# Editing a nanobody against the flagellar regulator FlaF

The target is the flagellar biosynthesis regulator FlaF from Thiobacillus sp., possibly one domain of it: MSAQNSTGQARHRVHPYEGMISEVAQLDNIAIRLLKVQQQWNDPNRVSQLADVLAASREVWHGIQTALAENALAVPLEVQHNLLILSVYADGKISACEAEPSTEGVGSLAALTRTLAGSLKEWRVAA

The starting binder is a 113-residue nanobody (VHH): DVQLVESGGGLVQPGGSLRLSCAASESISRYSIDAWYRQGPGEQRELVAVILADGSTFYADSVKGRFTISRDNAKNMVYLLMSNLRPEDTAVYYCNRILGGPWGQGTQVTVSS

The predicted pose of the binder on its target:
Amino acid sequence: MSAQNSTGQARHRVHPYEGMISEVAQLDNIAIRLLKVQQQWNDPNRVSQLADVLAASREVWHGIQTALAENALAVPLEVQHNLLILSVYADGKISACEAEPSTEGVGSLAALTRTLAGSLKEWRVAA
Amino acid sequence: DVQLVESGGGLVQPGGSLRLSCAASESISRYSIDAWYRQGPGEQRELVAVILADGSTFYADSVKGRFTISRDNAKNMVYLLMSNLRPEDTAVYYCNRILGGPWGQGTQVTVSS
């Protein structure tokens, strides 16, 4: 049966996606910020802006890993394993952007981040 | 619900190639993270390859360099091109979204001399 996030009845709130985990909202925010840095690559403040969003990205992905380790997401075990695999890919992309910043690398991280956020929104609605 | 139909499996010799197909009954979402899995005899199902909406791909270490996942959104198809097949690739192969969904019947791939 379900844990704290059963069928979603007790988890229906003002914002449908917040009941899943706040990480979806954070993933959306991070993706927007990454795309902005990508779009403004020649901004004089790019180095600090990228460093800030990469640090925030790592915190969001770490939060997802923690939630999975604590079994705080009511998802099948196989989905938990898949999310952990994605988090490893995300960490690698973040590290690559830290080591060798590029518009391509930032775009790749943004795509992963946005795609997961969108997929989670669709998955929760269908469930 | 979305129905997924795997096909293209068969018996092949070591070193051979196969292309698996996954047909979806409805349009694949622009946010889908699609994947191929496999389950060998007596084993748990394992993730083999992943493709994101932007075309980015990821592979299990055991198949990297030999397998290629791709997608044709116009045809609602996901593919897995398997090259240089080995006996340990013998399994039933399934496609699904990485966040889950109904499993299809799978398609058997057998690599044997």

The site is mostly helical and involves two stretches of FlaF, Glu78 to Lys93 and Ser108 to the loop residue Trp123. The nanobody meets it with its three complementarity-determining regions (CDRs) and part of its framework. Residues are numbered sequentially along each chain, not by an antibody scheme.

Every structure and every verdict on binding here comes from computation, not experiment. Each candidate is made from the best design so far, called the baseline, and compared with it.

## L99S

Leu99 in the binder's CDR3 packs against FlaF's Leu83, Ser119, Leu120 and Trp123, and its backbone hydrogen-bonds to Trp123. With serine here, the candidate underperforms in silico. Ser99 hydrogen-bonds to the target's Ser119 but loses the other partners, and the pose shifts at the cost of several CDR1 contacts. Polar bonds appear to be a poor exchange for filling a hydrophobic pocket.

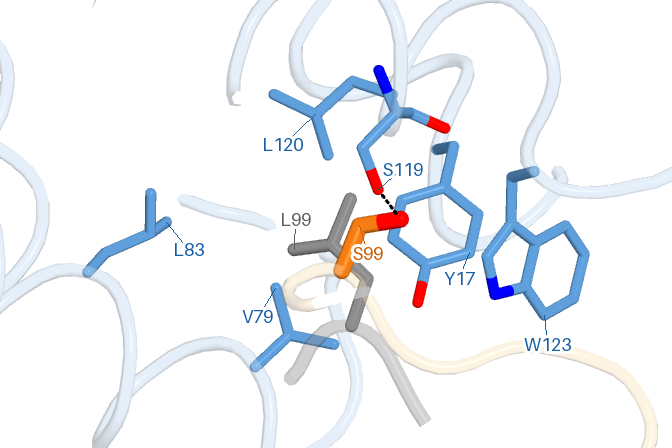
L99S near FlaF's Leu83, Ser119, Leu120 and Trp123, with the old side chain gray, the new one orange and target residues blue. Here and below, any dashes link polar atoms that lie close in one sampled model; the text goes by what most predictions agree on, which may be fewer bonds.

## I98G

Ile98 in CDR3 rests on the target's Asn82 and Leu86, with a backbone hydrogen bond to Asn82. The glycine candidate underperforms by a wide margin in silico, and no reliable pose emerges. Glycine probably both empties the contact and loosens the loop.

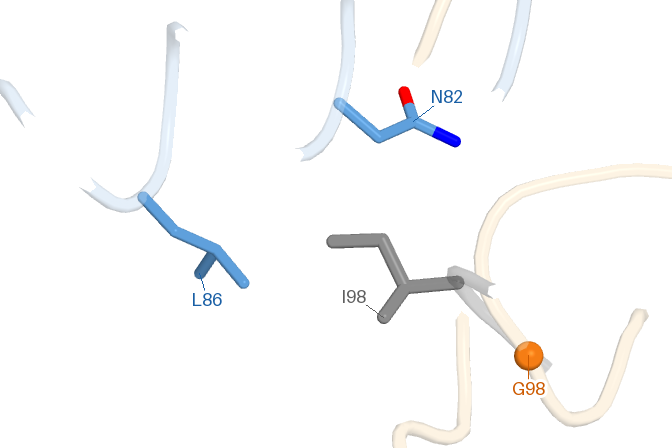
I98G, overlaid on the baseline pose, beside FlaF's Asn82 and Leu86.

## Y31F

Tyr31 in CDR1 lies against FlaF's Gly118 and Glu122, and phenylalanine removes only its hydroxyl. In silico, the two designs are level. Phe31 keeps both contacts, suggesting that the hydroxyl contributes little. The baseline retains tyrosine.

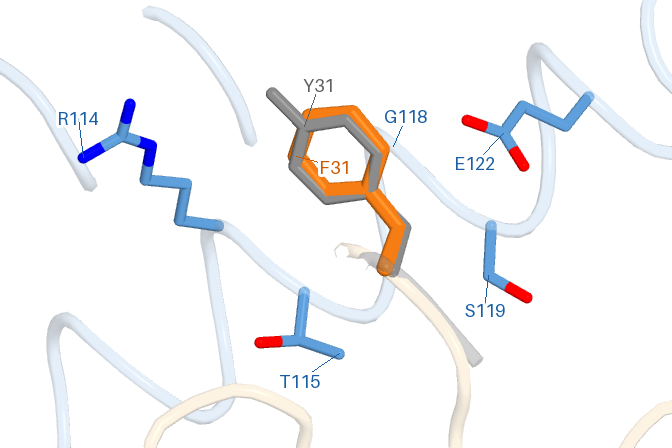
Y31F near FlaF's Gly118 and Glu122.

## L52I

Leu52 in CDR2 touches the target's Leu112. Its isomer isoleucine outperforms it in silico, and L52I enters the baseline. Ile52 reaches FlaF's Ala111 and Thr115 as well as Leu112, which the binder's Phe58 now also touches. Branching nearer the backbone seems to spread the same hydrophobic bulk over more of the helix.

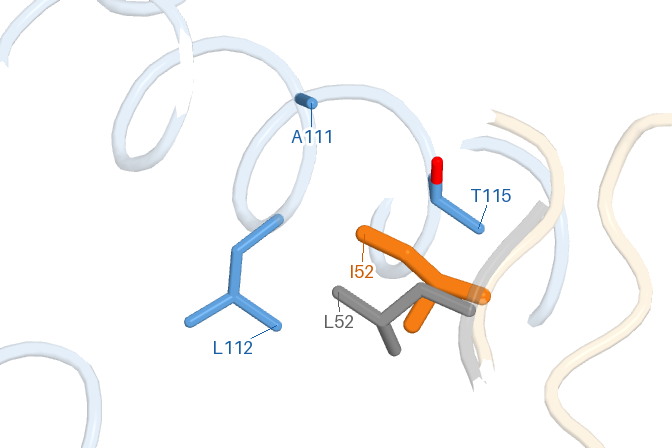
L52I with FlaF's Ala111, Leu112 and Thr115.

## D54E+S56D

In CDR2, Asp54 touches FlaF's Ala111, while Ser56 has no consistent partner. The double edit outperforms the baseline in silico, and both changes carry forward. Glu54 makes no stable contact, but Asp56 forms a salt bridge with the target's Lys93 and a hydrogen bond to its Ser108. The binder gives up Phe58's contact with Leu112 and Leu99's backbone bond to Trp123. Charge pairing is a plausible source of the gain, although neither edit is tested alone.

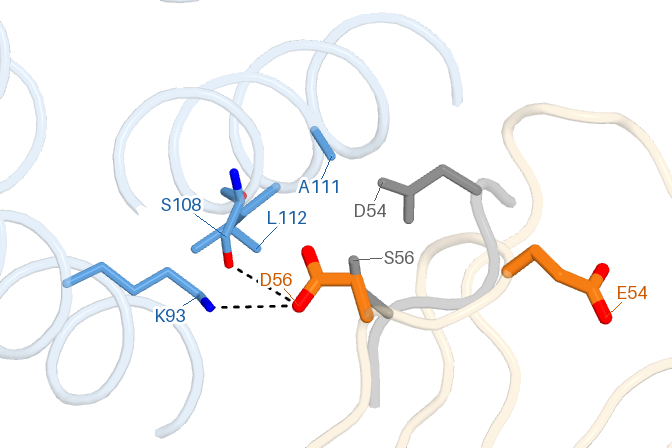
D54E+S56D near FlaF's Lys93, Ser108, Ala111 and Leu112.

## F58N

Phe58 in CDR2 packs against the target's Tyr89. Replacing it with the smaller, polar asparagine leaves performance essentially unchanged in silico. Asn58 still touches Tyr89, and the binder's Val50 joins it there, perhaps compensating for the ring. Phe58 stays.

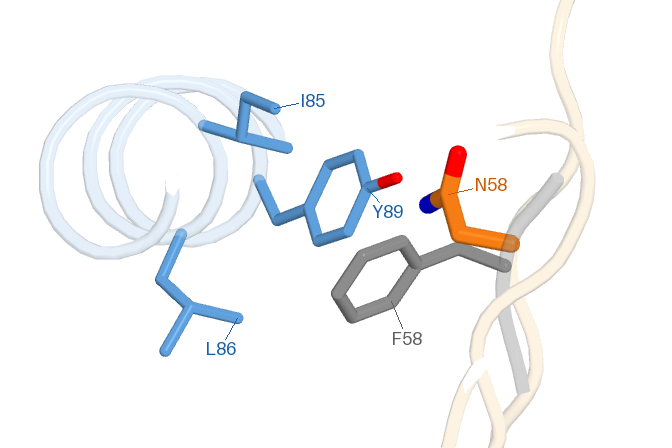
F58N beside FlaF's Ile85, Leu86 and Tyr89.

## I98F

Phenylalanine now replaces CDR3's Ile98, which contacts FlaF's Asn82 and Leu86. This candidate outperforms the baseline in silico and succeeds it. Phe98 keeps the same partners and the backbone hydrogen bond, while the binder's Asp56 switches its hydrogen bond from the target's Ser108 to Tyr89. The ring may fill the space more fully, though the contacts alone do not explain the gain.

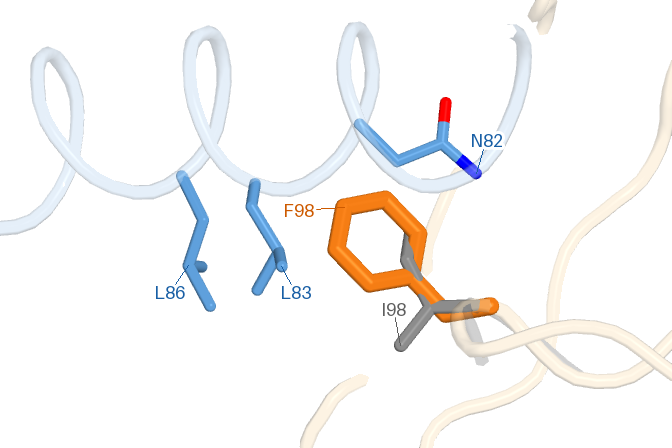
I98F with FlaF's Asn82, Leu83 and Leu86.

## I52T

In the current baseline, CDR2's Ile52 packs against the target's Tyr89, Leu112 and Thr115. Threonine, also β-branched but smaller and polar, underperforms it sharply in silico. Thr52 only grazes Thr115, so branching without hydrophobic bulk appears insufficient.

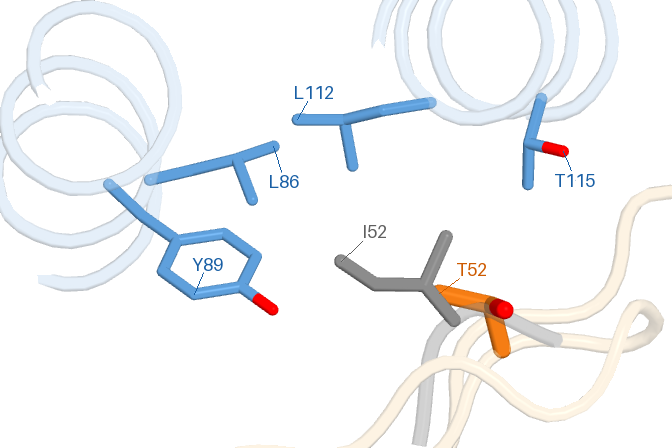
I52T near FlaF's Tyr89, Leu112 and Thr115.

## I52L

This edit returns CDR2's Ile52, with the same three partners, to the original leucine. In silico, the reversion underperforms heavily. Leu52 touches only FlaF's Leu112, and new contacts from the binder's Glu54 to Ala111 and Asp56 to Ser108 do not compensate. Since the two isomers are alike in size and hydrophobicity, shape is the likely difference.

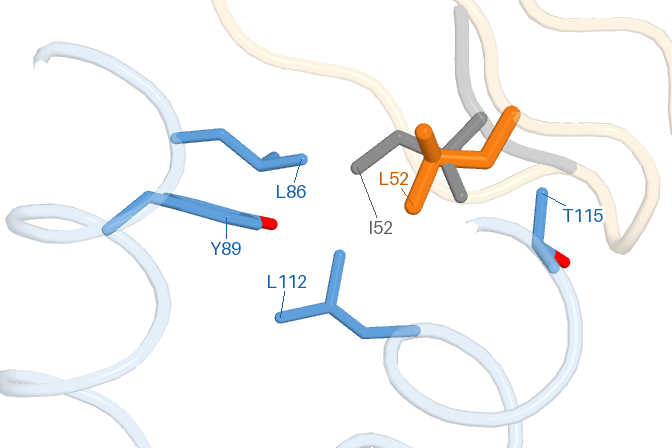
I52L near FlaF's Tyr89, Leu112 and Thr115.

## Y31E

Glutamate replaces the CDR1 ring that covers the target's Gly118 and Glu122. The result underperforms the baseline in silico. Glu31 forms a salt bridge with FlaF's Arg114 but abandons the old packing, and the binder also loses Ser29's hydrogen bond to Glu122 and Ile33's contact with Leu116. A flat ring probably suits the surface at glycine better than a negative charge near Glu122 does.

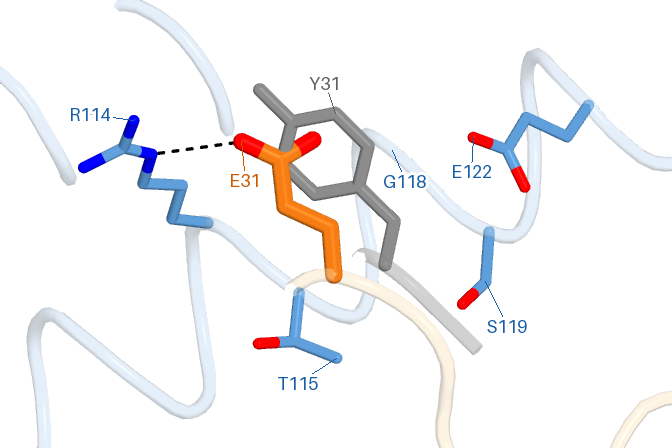
Y31E among FlaF's Arg114, Gly118 and Glu122.

## T57V

Thr57 in CDR2 only brushes FlaF's Tyr89, and valine swaps its hydroxyl for a methyl group. The candidate ties with the baseline in silico and is not adopted. Val57 is equally peripheral, which likely explains the indifference.

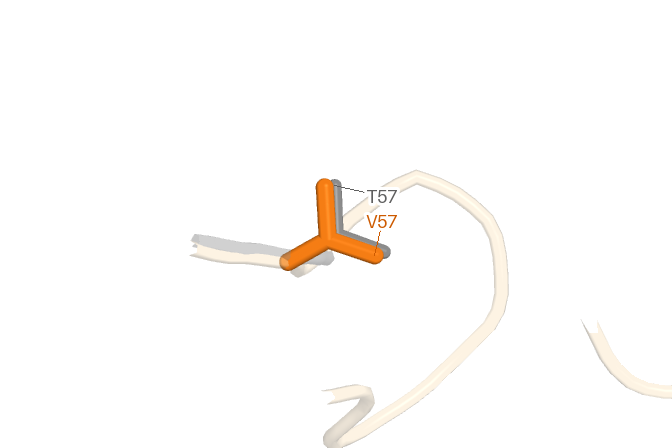
T57V, with no target residue close enough to be drawn.

## I33T

Ile33 in CDR1 sits against the target's Thr115 and Leu116. With threonine in its place, the design underperforms severely in silico. No dependable pose is found, suggesting that this contact needs more nonpolar surface than threonine offers.

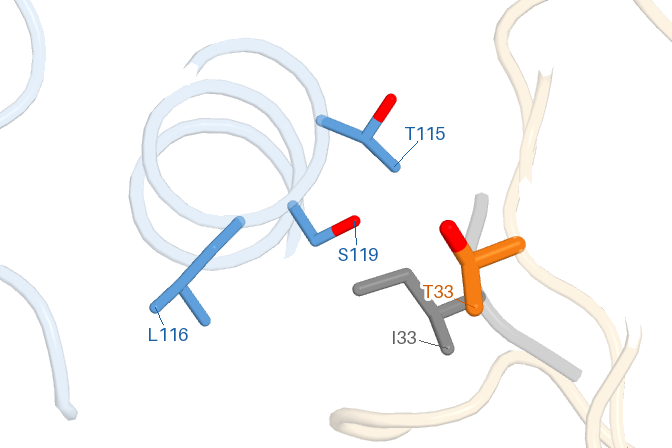
I33T beside FlaF's Thr115, Leu116 and Ser119.

## G100F

Gly100 in CDR3 makes marginal contact with FlaF's Val79 and Trp123. Adding a phenylalanine side chain yields a candidate that underperforms in silico. Phe100 does pack against Trp123, so the contacts leave the decline unexplained. The loop may need a backbone conformation that glycine adopts more easily.

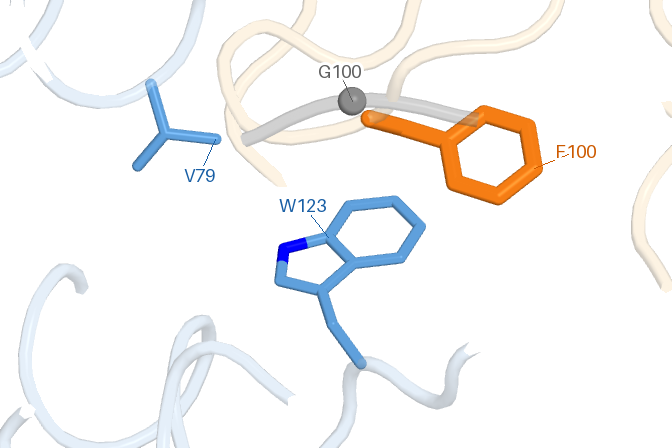
G100F with FlaF's Val79 and Trp123.

## L99I+G100Y

Two CDR3 residues change: Leu99, in the pocket of FlaF's Leu83, Ser119, Leu120 and Trp123, and Gly100, at the edge of Val79 and Trp123. Together the edits underperform by a large margin in silico. Ile99 touches only the target's Leu116 and Trp123, and Tyr100 also leans on Trp123. Other contacts rearrange, including a new salt bridge from the binder's Glu54 to FlaF's Arg114. Poorer pocket filling and a constrained loop could both contribute.

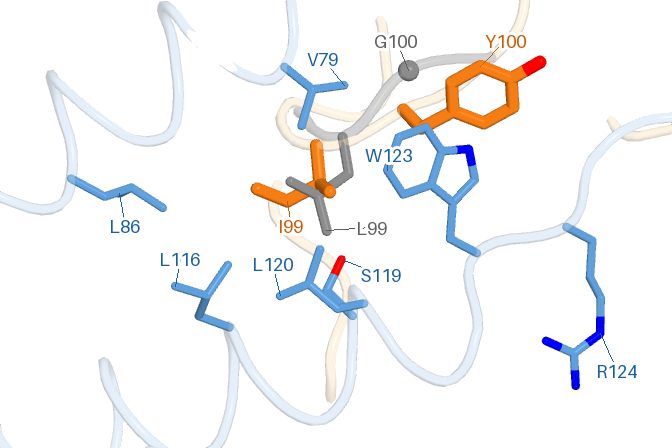
L99I+G100Y near FlaF's Val79, Leu116, Leu120 and Trp123.

## L99Y

Tyrosine alone replaces CDR3's Leu99, whose backbone is again bonded to the target's Trp123 as its side chain fills the pocket. In silico, the candidate greatly underperforms the baseline. Tyr99 touches FlaF's Val79, Ser119 and Trp123 but loses Leu83, Leu120 and the backbone bond. The ring seems too large or rigid to sit where leucine does.

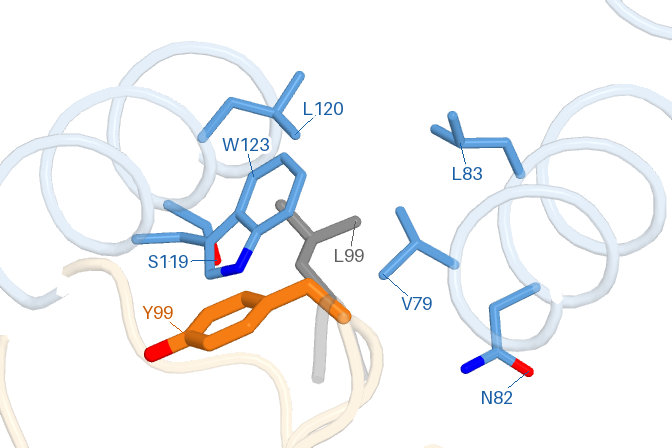
L99Y among FlaF's Val79, Leu83, Ser119, Leu120 and Trp123.

## D56R+L99Q

CDR2's Asp56 pairs with the target's Lys93 and both packs against and hydrogen-bonds to Tyr89, while CDR3's Leu99 occupies the pocket by Trp123. Arginine and glutamine at these positions underperform drastically in silico, leaving no credible pose. Like charges facing each other and an amide in a hydrophobic pocket are both plausible causes, which this candidate cannot separate.

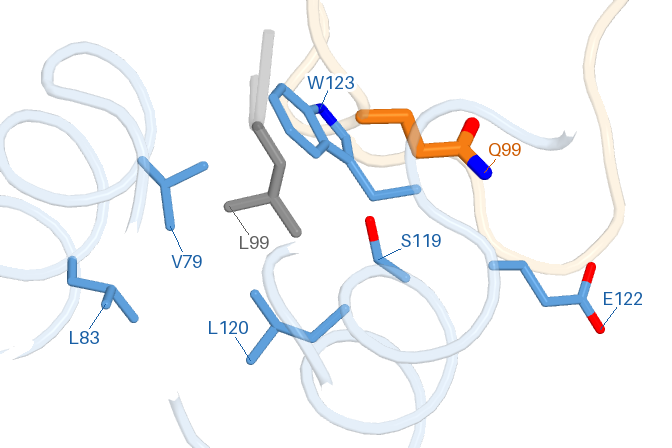
L99Q, from D56R+L99Q, near FlaF's Leu83, Ser119, Leu120 and Trp123.

## S29H+F58I

Ser29 in CDR1 hydrogen-bonds to FlaF's Glu122, and Phe58 in CDR2 now touches Ile85, Leu86 and Tyr89. With histidine and isoleucine, the design performs on a par with the baseline in silico, so neither is kept. His29 packs against the target's Glu122, which the binder's Tyr31 releases, and Ile58 retains Ile85 and Tyr89. Both positions look tolerant, although opposing effects could cancel.

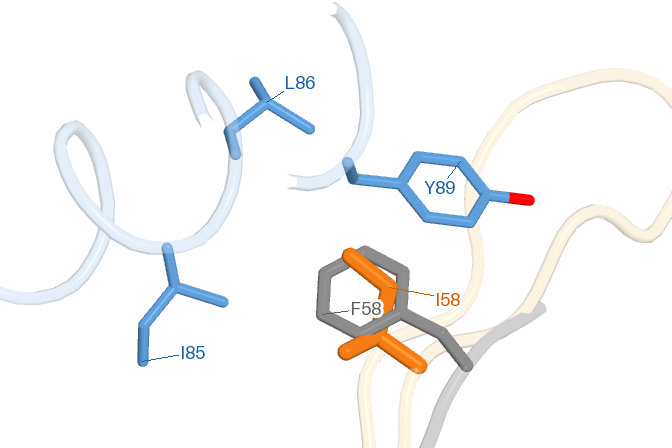
F58I, from S29H+F58I, beside FlaF's Ile85, Leu86 and Tyr89.

## F98E

Glutamate replaces CDR3's Phe98, which lies on the target's Asn82 and Leu86. The candidate underperforms steeply in silico, and its placement on FlaF becomes uncertain. Burying a carboxylate against leucine is probably costly.

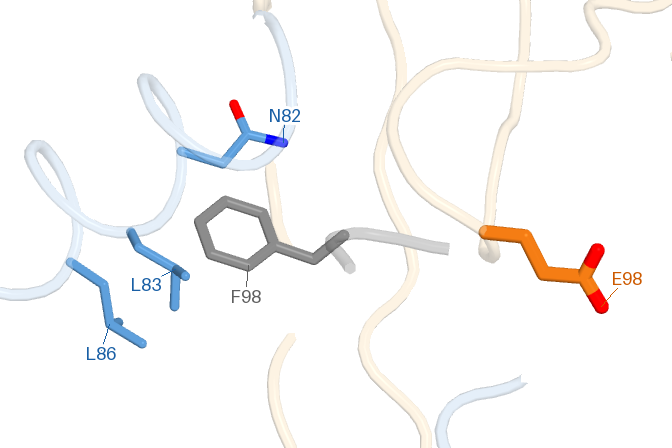
F98E, overlaid on the baseline pose, with FlaF's Asn82, Leu83 and Leu86.

## Y31N+F98Y

Asparagine replaces CDR1's Tyr31 at FlaF's Gly118 and Glu122, while CDR3's Phe98 gains a hydroxyl at Asn82 and Leu86. In silico, this pair underperforms the baseline. Both residues keep their partners and add hydrogen bonds, Asn31 to Glu122 and Tyr98 to the Asn82 backbone. However, the binder's Leu99 trades packing on the target's Leu83 and Trp123 for Leu116, and framework Arg45 loses its salt bridge to FlaF's Glu78. Those losses may outweigh the new bonds, but neither edit can be singled out.

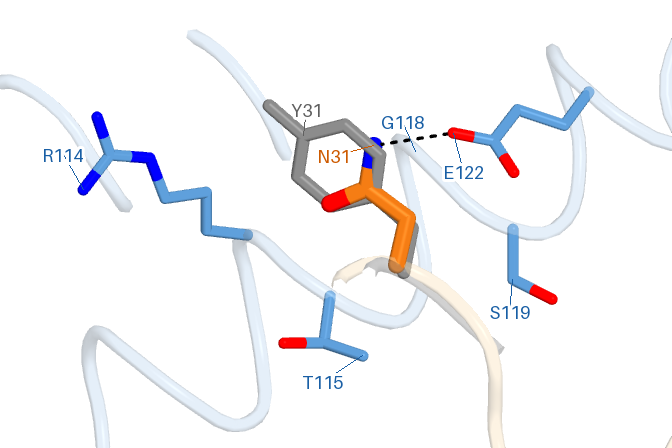
Y31N, from Y31N+F98Y, near FlaF's Gly118 and Glu122.

## The resulting design

The best design carries L52I+D54E+S56D+I98F. It far outperforms the starting nanobody in silico, and its interface is predicted with confidence.

Its sequence is: DVQLVESGGGLVQPGGSLRLSCAASESISRYSIDAWYRQGPGEQRELVAVIIAEGDTFYADSVKGRFTISRDNAKNMVYLLMSNLRPEDTAVYYCNRFLGGPWGQGTQVTVSS

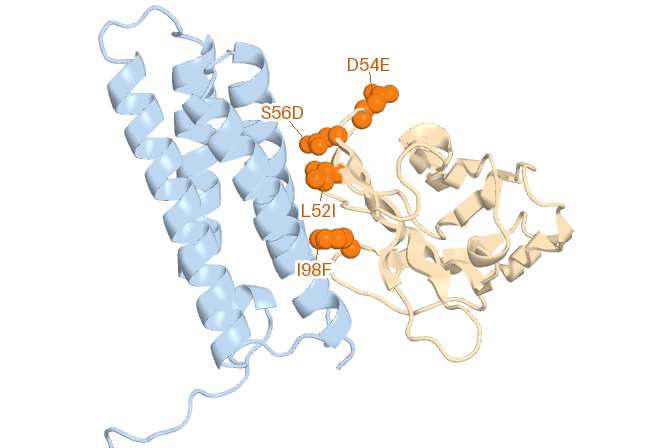
The final complex, with FlaF pale blue, the nanobody pale orange and side chains that differ from the start as orange spheres.

## What FlaF wants from a binder

The predictions favor well-fitted hydrophobic side chains at four binder positions. Leu99 suits the pocket formed by FlaF's Leu83, Ser119, Leu120 and Trp123. Position 98 needs nonpolar bulk against the target's Asn82 and Leu86, with phenylalanine the best tried. Ile52 spans FlaF's Tyr89, Leu112 and Thr115, and Ile33 covers its Thr115 and Leu116.

Around this core, the models favor an aromatic ring at binder position 31 and glycine at 100. An acidic residue at 56 complements FlaF's Lys93, though its benefit is seen only alongside D54E. The unedited framework residues Tyr37, Arg45 and Leu47 meet the target's Asn82, Glu78 and Ile85, respectively. Binder positions 57 and 58, and possibly 29, accept the substitutions tried.

The predictions argue against small, polar or charged residues in the core, and against changes of shape such as leucine at 52 or tyrosine at 99. Where a candidate gains a hydrogen bond or salt bridge while losing core packing, its predicted binding declines.